The target is a DUF493 domain-containing protein from Campylobacter. The binding site lies mainly along its β-strands and an adjoining helix, where hydrophobic side chains mix with lysines and serines.

Target sequence: MANISGASCEKATIEYPLLWEYKAVLQNEVSAKEKIENLLKNENFKIEFSKFSKGGKFISFKIRVFVRDEKHKNAIFELLAKISKIVL

The starting design, a helical minibinder of 90 residues: MSKEQREFLSFIDELLEYKLKKGKLSKSEVDFIREVVRNNVEEMLYKDPDKVEPLFFILFEDSEDMDEEEENYKSILKQWVEFIKKRAAQ

In silico complex, binder last:
Amino acid sequence: MANISGASCEKATIEYPLLWEYKAVLQNEVSAKEKIENLLKNENFKIEFSKFSKGGKFISFKIRVFVRDEKHKNAIFELLAKISKIVL
Amino acid sequence: MSKEQREFLSFIDELLEYKLKKGKLSKSEVDFIREVVRNNVEEMLYKDPDKVEPLFFILFEDSEDMDEEEENYKSILKQWVEFIKKRAAQ
Repeated sequence: MANISGASCEKATIEYPLLWEYKAVLQNEVSAKEKIENLLKNENFKIEFSKFSKGGKFISFKIRVFVRDEKHKNAIFELLAKISKIVL
Repeated sequence: MSKEQREFLSFIDELLEYKLKKGKLSKSEVDFIREVVRNNVEEMLYKDPDKVEPLFFILFEDSEDMDEEEENYKSILKQWVEFIKKRAAQ
């Protein structure tokens, strides 16, 4: 874990604050987008429809959120995960 | 863990490493998906096939600009998904 070779690869990539993009897959229902919007209504975000799955059972969105730090980014992730089949 | 679970996790690991190499996923995204699949492999394979289908969708929802190796990974994961769904229907 904390060895001499790993430091430069792991810490150079994330500078806060930034606009972070999540991708969320939800069950395809009329309220799917509204659920995300309500969940994030106190955040600075934009949501964009991405695609339906091949049979139409699932819908995906790209969600860009202005996150202040790693804790904020992870908190948004956890909120999205609670209503999503999977989130990236 | 079962042999089937190890095979699925090994396959997912290979697929994720390739997407990382191609710049299609970041390291943090790869680490997260690996953790999610590892923590849910039993449910994905045996209990709730609706959990494996979203994984296929999110990894391959945009099939544009895939090279031959990515197409092969997509085909193999699709076979896993179809196998899981057929088994669950019986």

Every structure and binding effect here comes from computation, not experiment. Each round edits the incumbent, the best binder so far, and is judged against it.

## Round 1: Phe57→Gln

Can glutamine replace this aromatic residue on binder helix 3?

Result: The variant is predicted to bind more weakly. Phe57 nestles among target Val25, Lys51, Phe52, Ser53, Phe58 and Ser60. The glutamine variant cannot be placed reliably, but losing the ring's broad packing is a plausible cause.

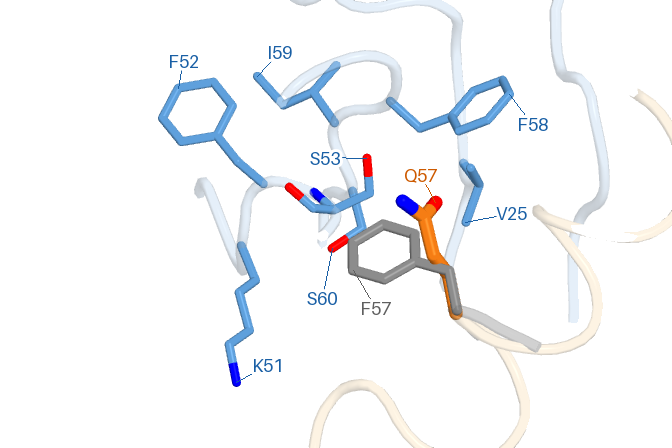
Phe57→Gln overlaid on the earlier pose, with the old side chain gray, the new one orange, and target residues including Val25, Phe52 and Phe58 blue. Only one of the repeated predictions is pictured each time, with dashes for its possible hydrogen bonds; a bond that most other predictions lack is treated as absent in the text.

## Round 2: Glu61→Ser

What does a shorter polar residue do in the loop after binder helix 3?

Result: The predicted effect is negative. Glu61 hydrogen-bonds to target Ser50 and Ser60 and has a backbone hydrogen bond with Lys51. Serine probably lacks the reach, though its pose is uncertain.

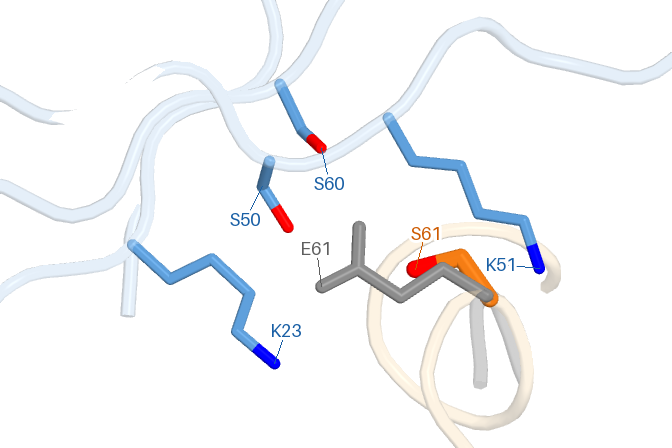
Glu61→Ser on the earlier pose, beside target Ser50, Lys51 and Ser60.

## Round 3: Pro54→Asp

How does aspartate fare in place of helix 3's proline?

Result: It makes a poorer predicted binder. Pro54 rests against target Phe58 and Lys85. No dependable pose emerges for the variant; a charge may be ill suited to this packing role.

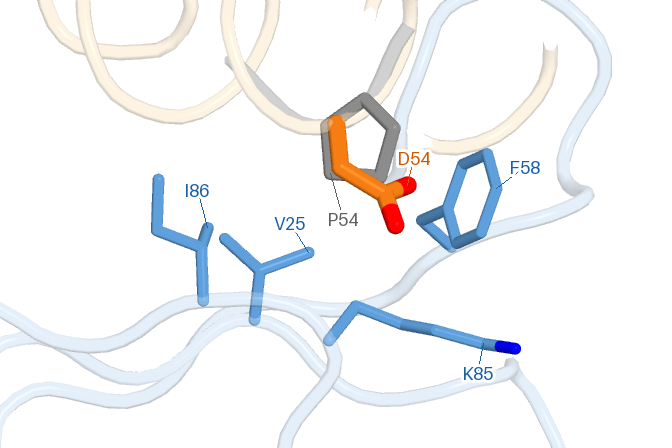
Pro54→Asp on the earlier pose, near target Val25, Phe58, Lys85 and Ile86.

## Round 4: Glu53→Leu

What if the neighboring glutamate becomes hydrophobic?

Result: This variant comes out far behind in the prediction. Glu53 lies against target Phe58, seemingly a reasonable partner for leucine. The new pose is unresolved, and the contacts do not explain the loss.

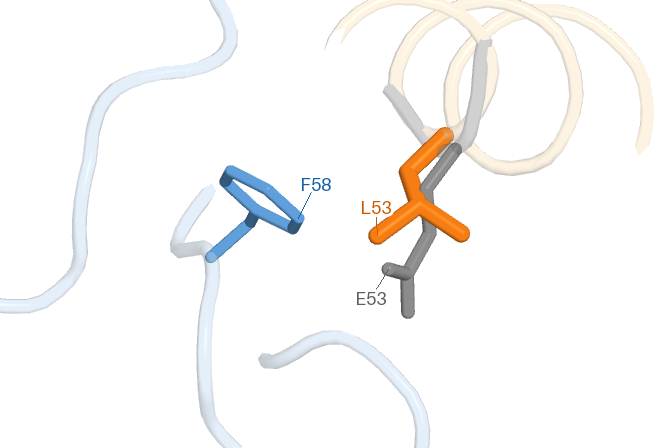
Glu53→Leu on the earlier pose, next to target Phe58.

## Round 5: Ser28→Ala

Does removing a hydroxyl from binder helix 2 matter?

Result: The design is predicted to bind much more tightly and becomes the incumbent. Serine has no consistent partner, whereas alanine meets target Ile14 and Trp20, a nonpolar patch that likely prefers a methyl group. The pose also shifts, bringing binder Lys27 to target Ala12 and binder Asp31 to target Lys11 and the Ala12 backbone. Binder Ile58 loses touch with target Ile86.

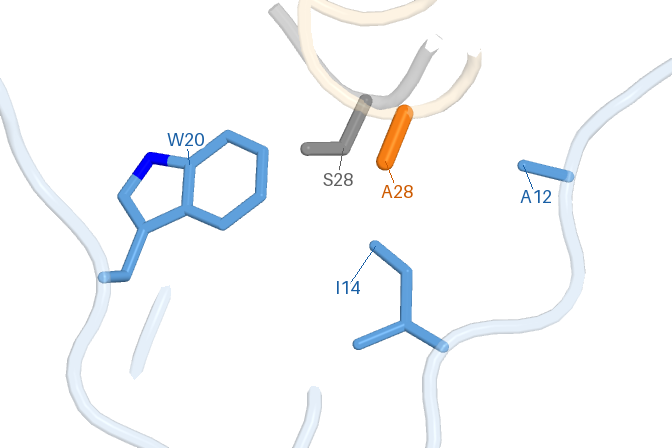
Ser28→Ala in the new pose, with target Ala12, Ile14 and Trp20.

## Round 6: Phe32→Met

Can a flexible hydrophobic chain stand in for this helix 2 ring?

Result: The variant is expected to be a much weaker binder. Phe32 now sits among target Trp20, Tyr22, Phe77 and Leu88. Methionine yields no trustworthy pose, perhaps because this largely aromatic cluster needs a broad, rigid partner.

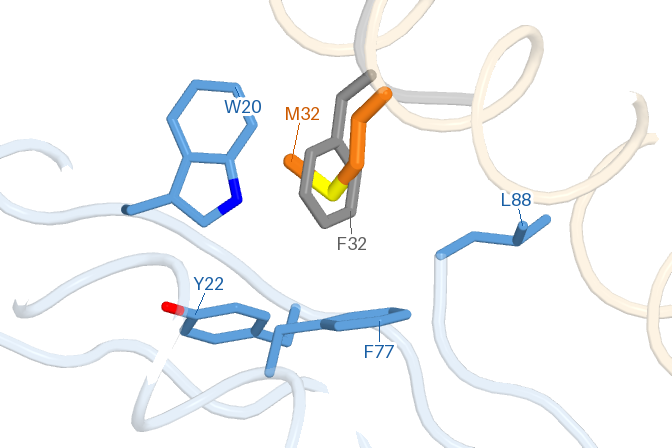
Phe32→Met on the earlier pose, among target Trp20, Tyr22, Phe77 and Leu88.

## Round 7: Glu29→Lys

What follows from reversing a charge on helix 2?

Result: The predicted effect is strongly positive, and Lys29 joins Ala28 in the incumbent. Glutamate only grazes target Trp20. Lysine lies against that ring and hydrogen-bonds to the backbone of target Glu21 and Leu88, probably helping because its amine can donate to carbonyl oxygens as a carboxylate cannot. Binder Glu61 and Asp62 also gain salt bridges to target Lys23.

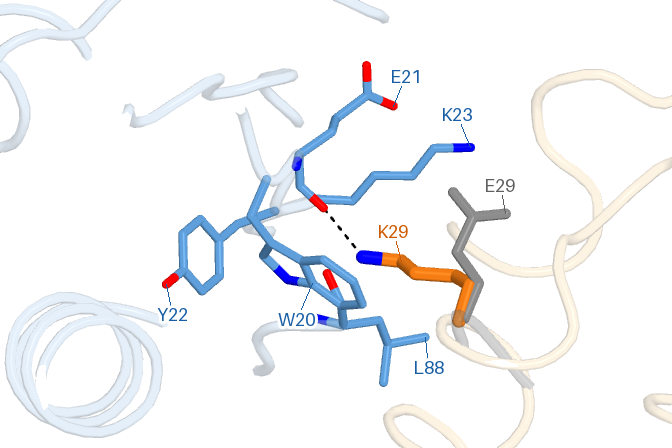
Glu29→Lys with target Trp20, Glu21, Lys23 and Leu88.

## Round 8: Phe32→Leu

Would a branched hydrophobic residue suit binder position 32?

Result: It is predicted to bind much more weakly. Leucine keeps target Phe77 and Leu88 but loses Trp20 and Tyr22, and binder Ala28 parts from target Ile14. Together with methionine, this suggests that hydrophobicity alone cannot replace a ring spanning the cluster.

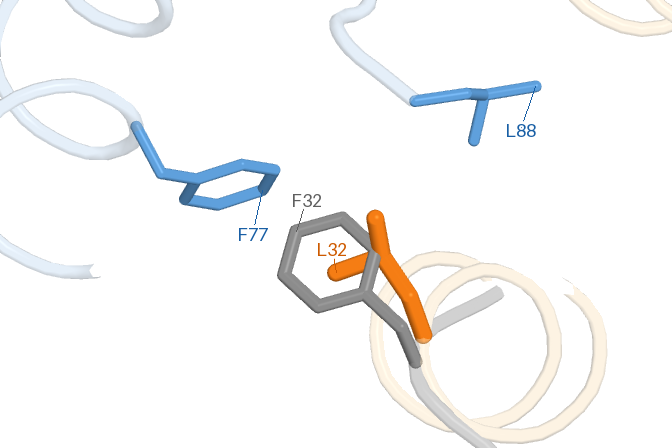
Phe32→Leu in the new pose, beside target Phe77 and Leu88.

## Round 9: Ile58→Ala

What happens when a packing residue on helix 3 is trimmed?

Result: The design comes out ahead in the prediction, so Ala58 is carried forward. Isoleucine touches target Lys23, Val25 and Leu88; alanine keeps Leu88 and forms a backbone hydrogen bond with Lys23. Binder Leu55 also reaches target Leu88, and binder Glu61 settles against target Lys23 and Lys51. Less bulk may let the helix sit closer.

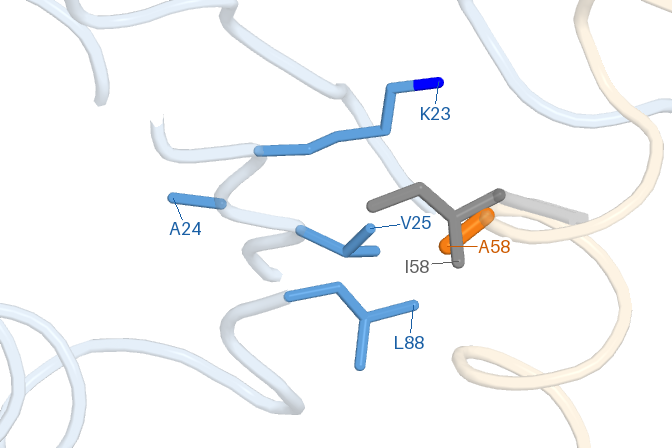
Ile58→Ala with target Lys23, Ala24, Val25 and Leu88.

## Round 10: Pro54→Leu

Is leucine an option at binder position 54?

Result: Predicted binding is about the same, and proline stays. Leucine retains target Val25, Phe58 and Lys85 but not Ile86, while binder Glu53 and Phe57 lose contact with target Phe58. Given the earlier aspartate result, nonpolar character may matter more than proline's shape.

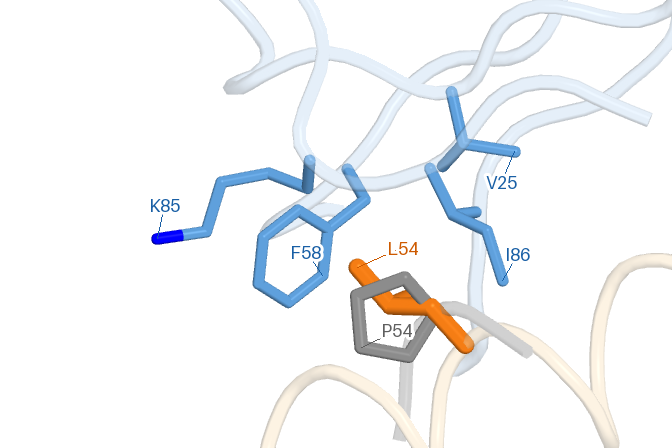
Pro54→Leu near target Val25, Phe58, Lys85 and Ile86.

## Round 11: Lys29→Gly

What if binder position 29 has no side chain?

Result: This is a far poorer predicted binder. Lysine's hydrogen bonds and its packing with target Trp20 vanish, leaving glycine just brushing target Phe77 and Val87. The pose shifts, and binder Lys27 and Ala28 let go of target Glu10, Ala12 and Ile14, suggesting that lysine anchors this end of helix 2.

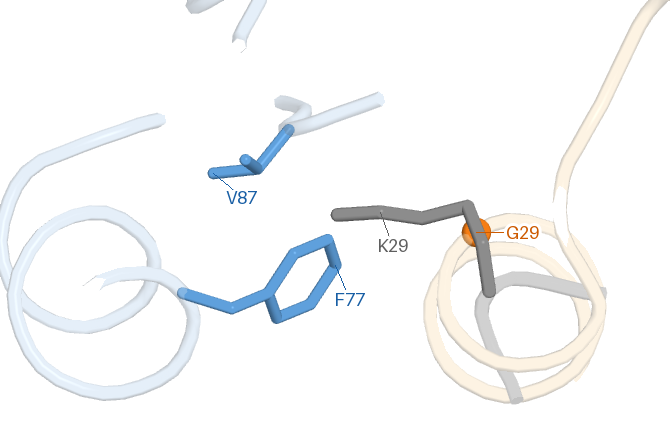
Lys29→Gly in the new pose, near target Phe77 and Val87.

## Round 12: Ala58→Trp

How does a large ring fare at binder position 58?

Result: The predicted effect is strongly negative. Tryptophan contacts target Lys23 and Val25 as well as Leu88, and hydrogen-bonds to the Lys23 backbone. However, binder Leu55 and Leu59 lose target Leu88, and binder Lys29 loses target Trp20. The bulk appears to prop the surrounding interface apart.

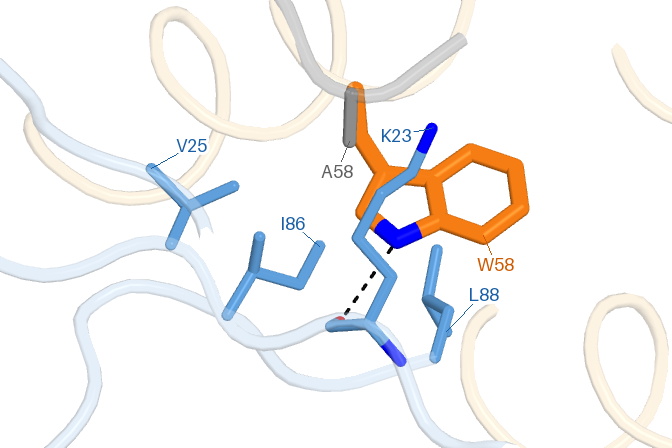
Ala58→Trp with target Lys23, Val25, Ile86 and Leu88.

## Round 13: Phe57→Ser

Does a small residue work at binder position 57?

Result: The variant is expected to be a weaker binder. The ring's extensive packing shrinks to a glancing contact with target Ser53. New contacts elsewhere, including a salt bridge from binder Asp48 to target Lys85, apparently cannot compensate.

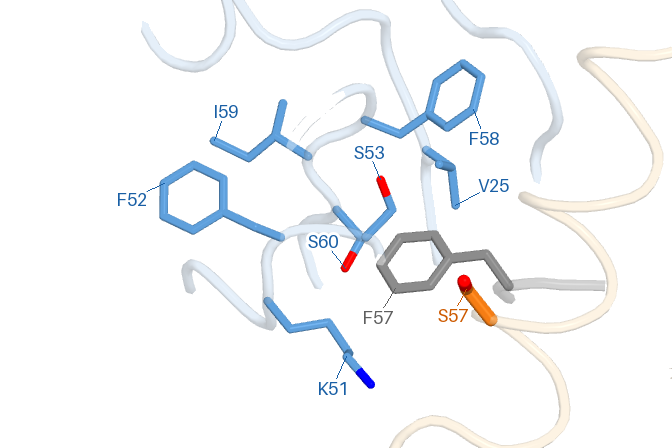
Phe57→Ser with target Val25, Phe52, Ser53 and Phe58.

## Round 14: Asp62→Glu

Does lengthening this acid in the binder's loop make a difference?

Result: The prediction is essentially unchanged, so Asp62 remains. Either acid forms salt bridges with target Lys23 and Lys62, suggesting that charge counts for more than length.

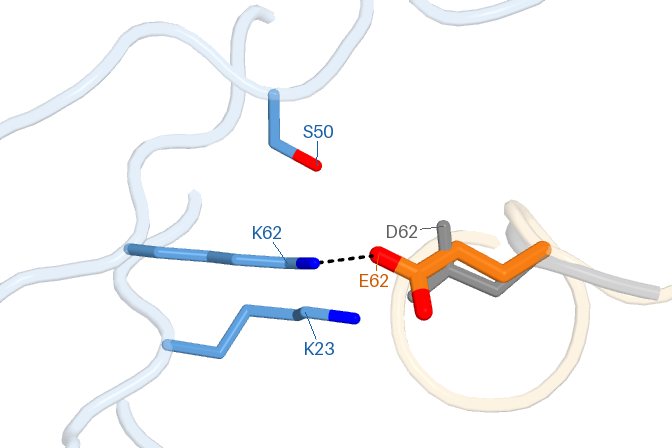
Asp62→Glu beside target Lys23, Ser50 and Lys62.

## Round 15: Glu53→Arg

What does a positive charge do at binder position 53?

Result: The design falls far behind in the prediction. In the incumbent, Glu53 pairs with target Lys57 and leans on target Phe58. With arginine the binder adopts a different pose, where the new residue only skims target Ala81 and Lys82. Repulsion from target Lys57 may contribute.

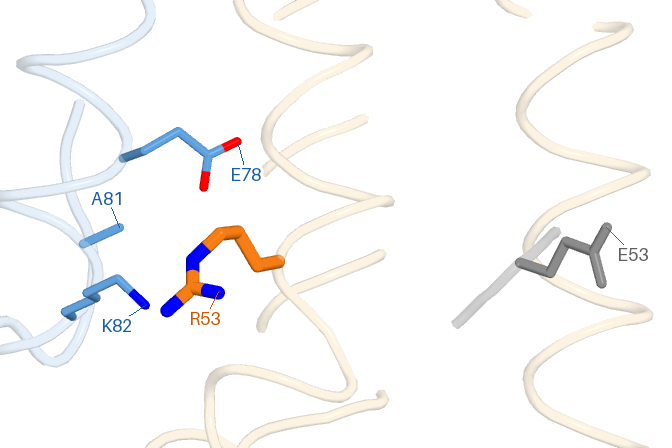
Glu53→Arg in the new pose, near target Glu78, Ala81 and Lys82.

## Round 16: Asp31→Glu

How does a longer acid behave on helix 2?

Result: The designs are about level in the prediction, and Asp31 is kept. Both residues touch target Lys11 and hydrogen-bond to the backbone of target Ala12. Glutamate adds packing against that alanine, with no evident benefit.

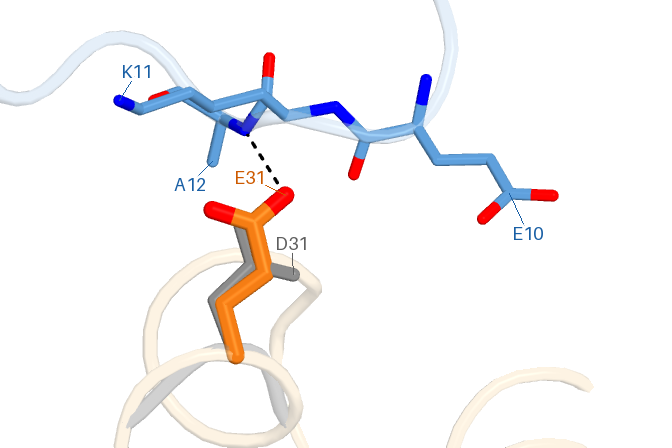
Asp31→Glu with target Glu10, Lys11 and Ala12.

## Round 17: Glu53→Met

What about a flexible, uncharged chain at binder position 53?

Result: The predicted effect is roughly neutral, leaving the incumbent in place. Methionine keeps the contact with target Phe58 and gives up the salt bridge to target Lys57, which therefore seems dispensable. Leucine's earlier loss might reflect its branching or the different design it was tested in.

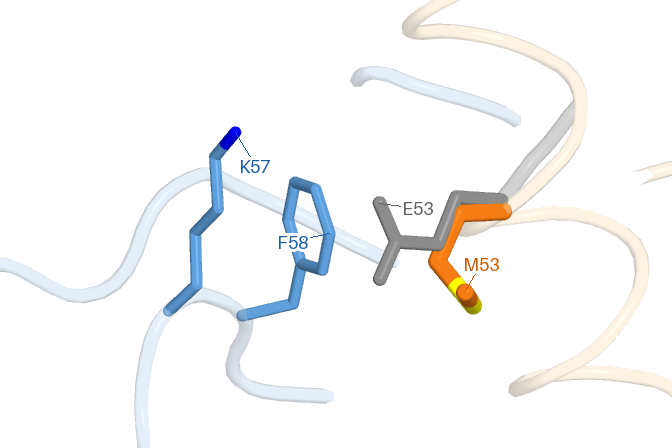
Glu53→Met beside target Lys57 and Phe58.

## What this target wants

The best design in the series is Ser28→Ala + Glu29→Lys + Ile58→Ala, predicted to bind much more tightly than the start, with a confidently modelled interface.

Its sequence: MSKEQREFLSFIDELLEYKLKKGKLSKAKVDFIREVVRNNVEEMLYKDPDKVEPLFFALFEDSEDMDEEEENYKSILKQWVEFIKKRAAQ

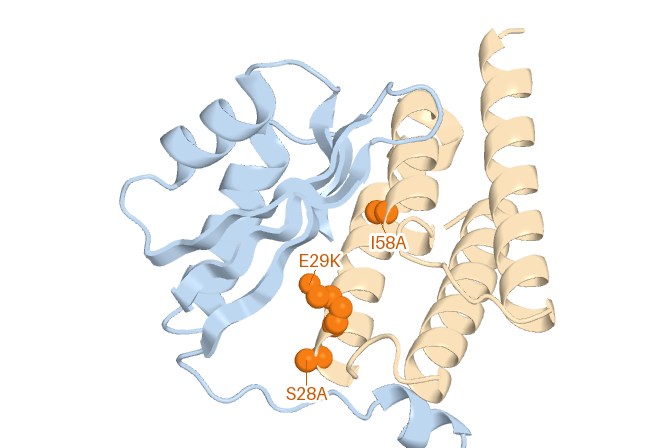
The final complex, with the target pale blue, the binder pale orange and side chains that differ from the start as orange spheres.

On binder helix 2, the predictions favor a small nonpolar residue at 28 against target Ile14 and Trp20, a lysine at 29 to reach the target backbone, and phenylalanine at 32 to span the aromatic cluster. On helix 3, they favor proline or leucine at 54, an aromatic ring at 57 and a small alanine at 58. In the following loop, glutamate at 61 and either acid at 62 complement the target's serines and lysines.

The predictions argue against removing the rings at binder positions 32 and 57, cutting back 29 or 61, placing aspartate at 54, or adding bulk at 58. Position 53 accepts glutamate or methionine, while arginine and leucine fare badly where tested. Throughout, extra contacts at a single residue count for little if its neighbors lose theirs.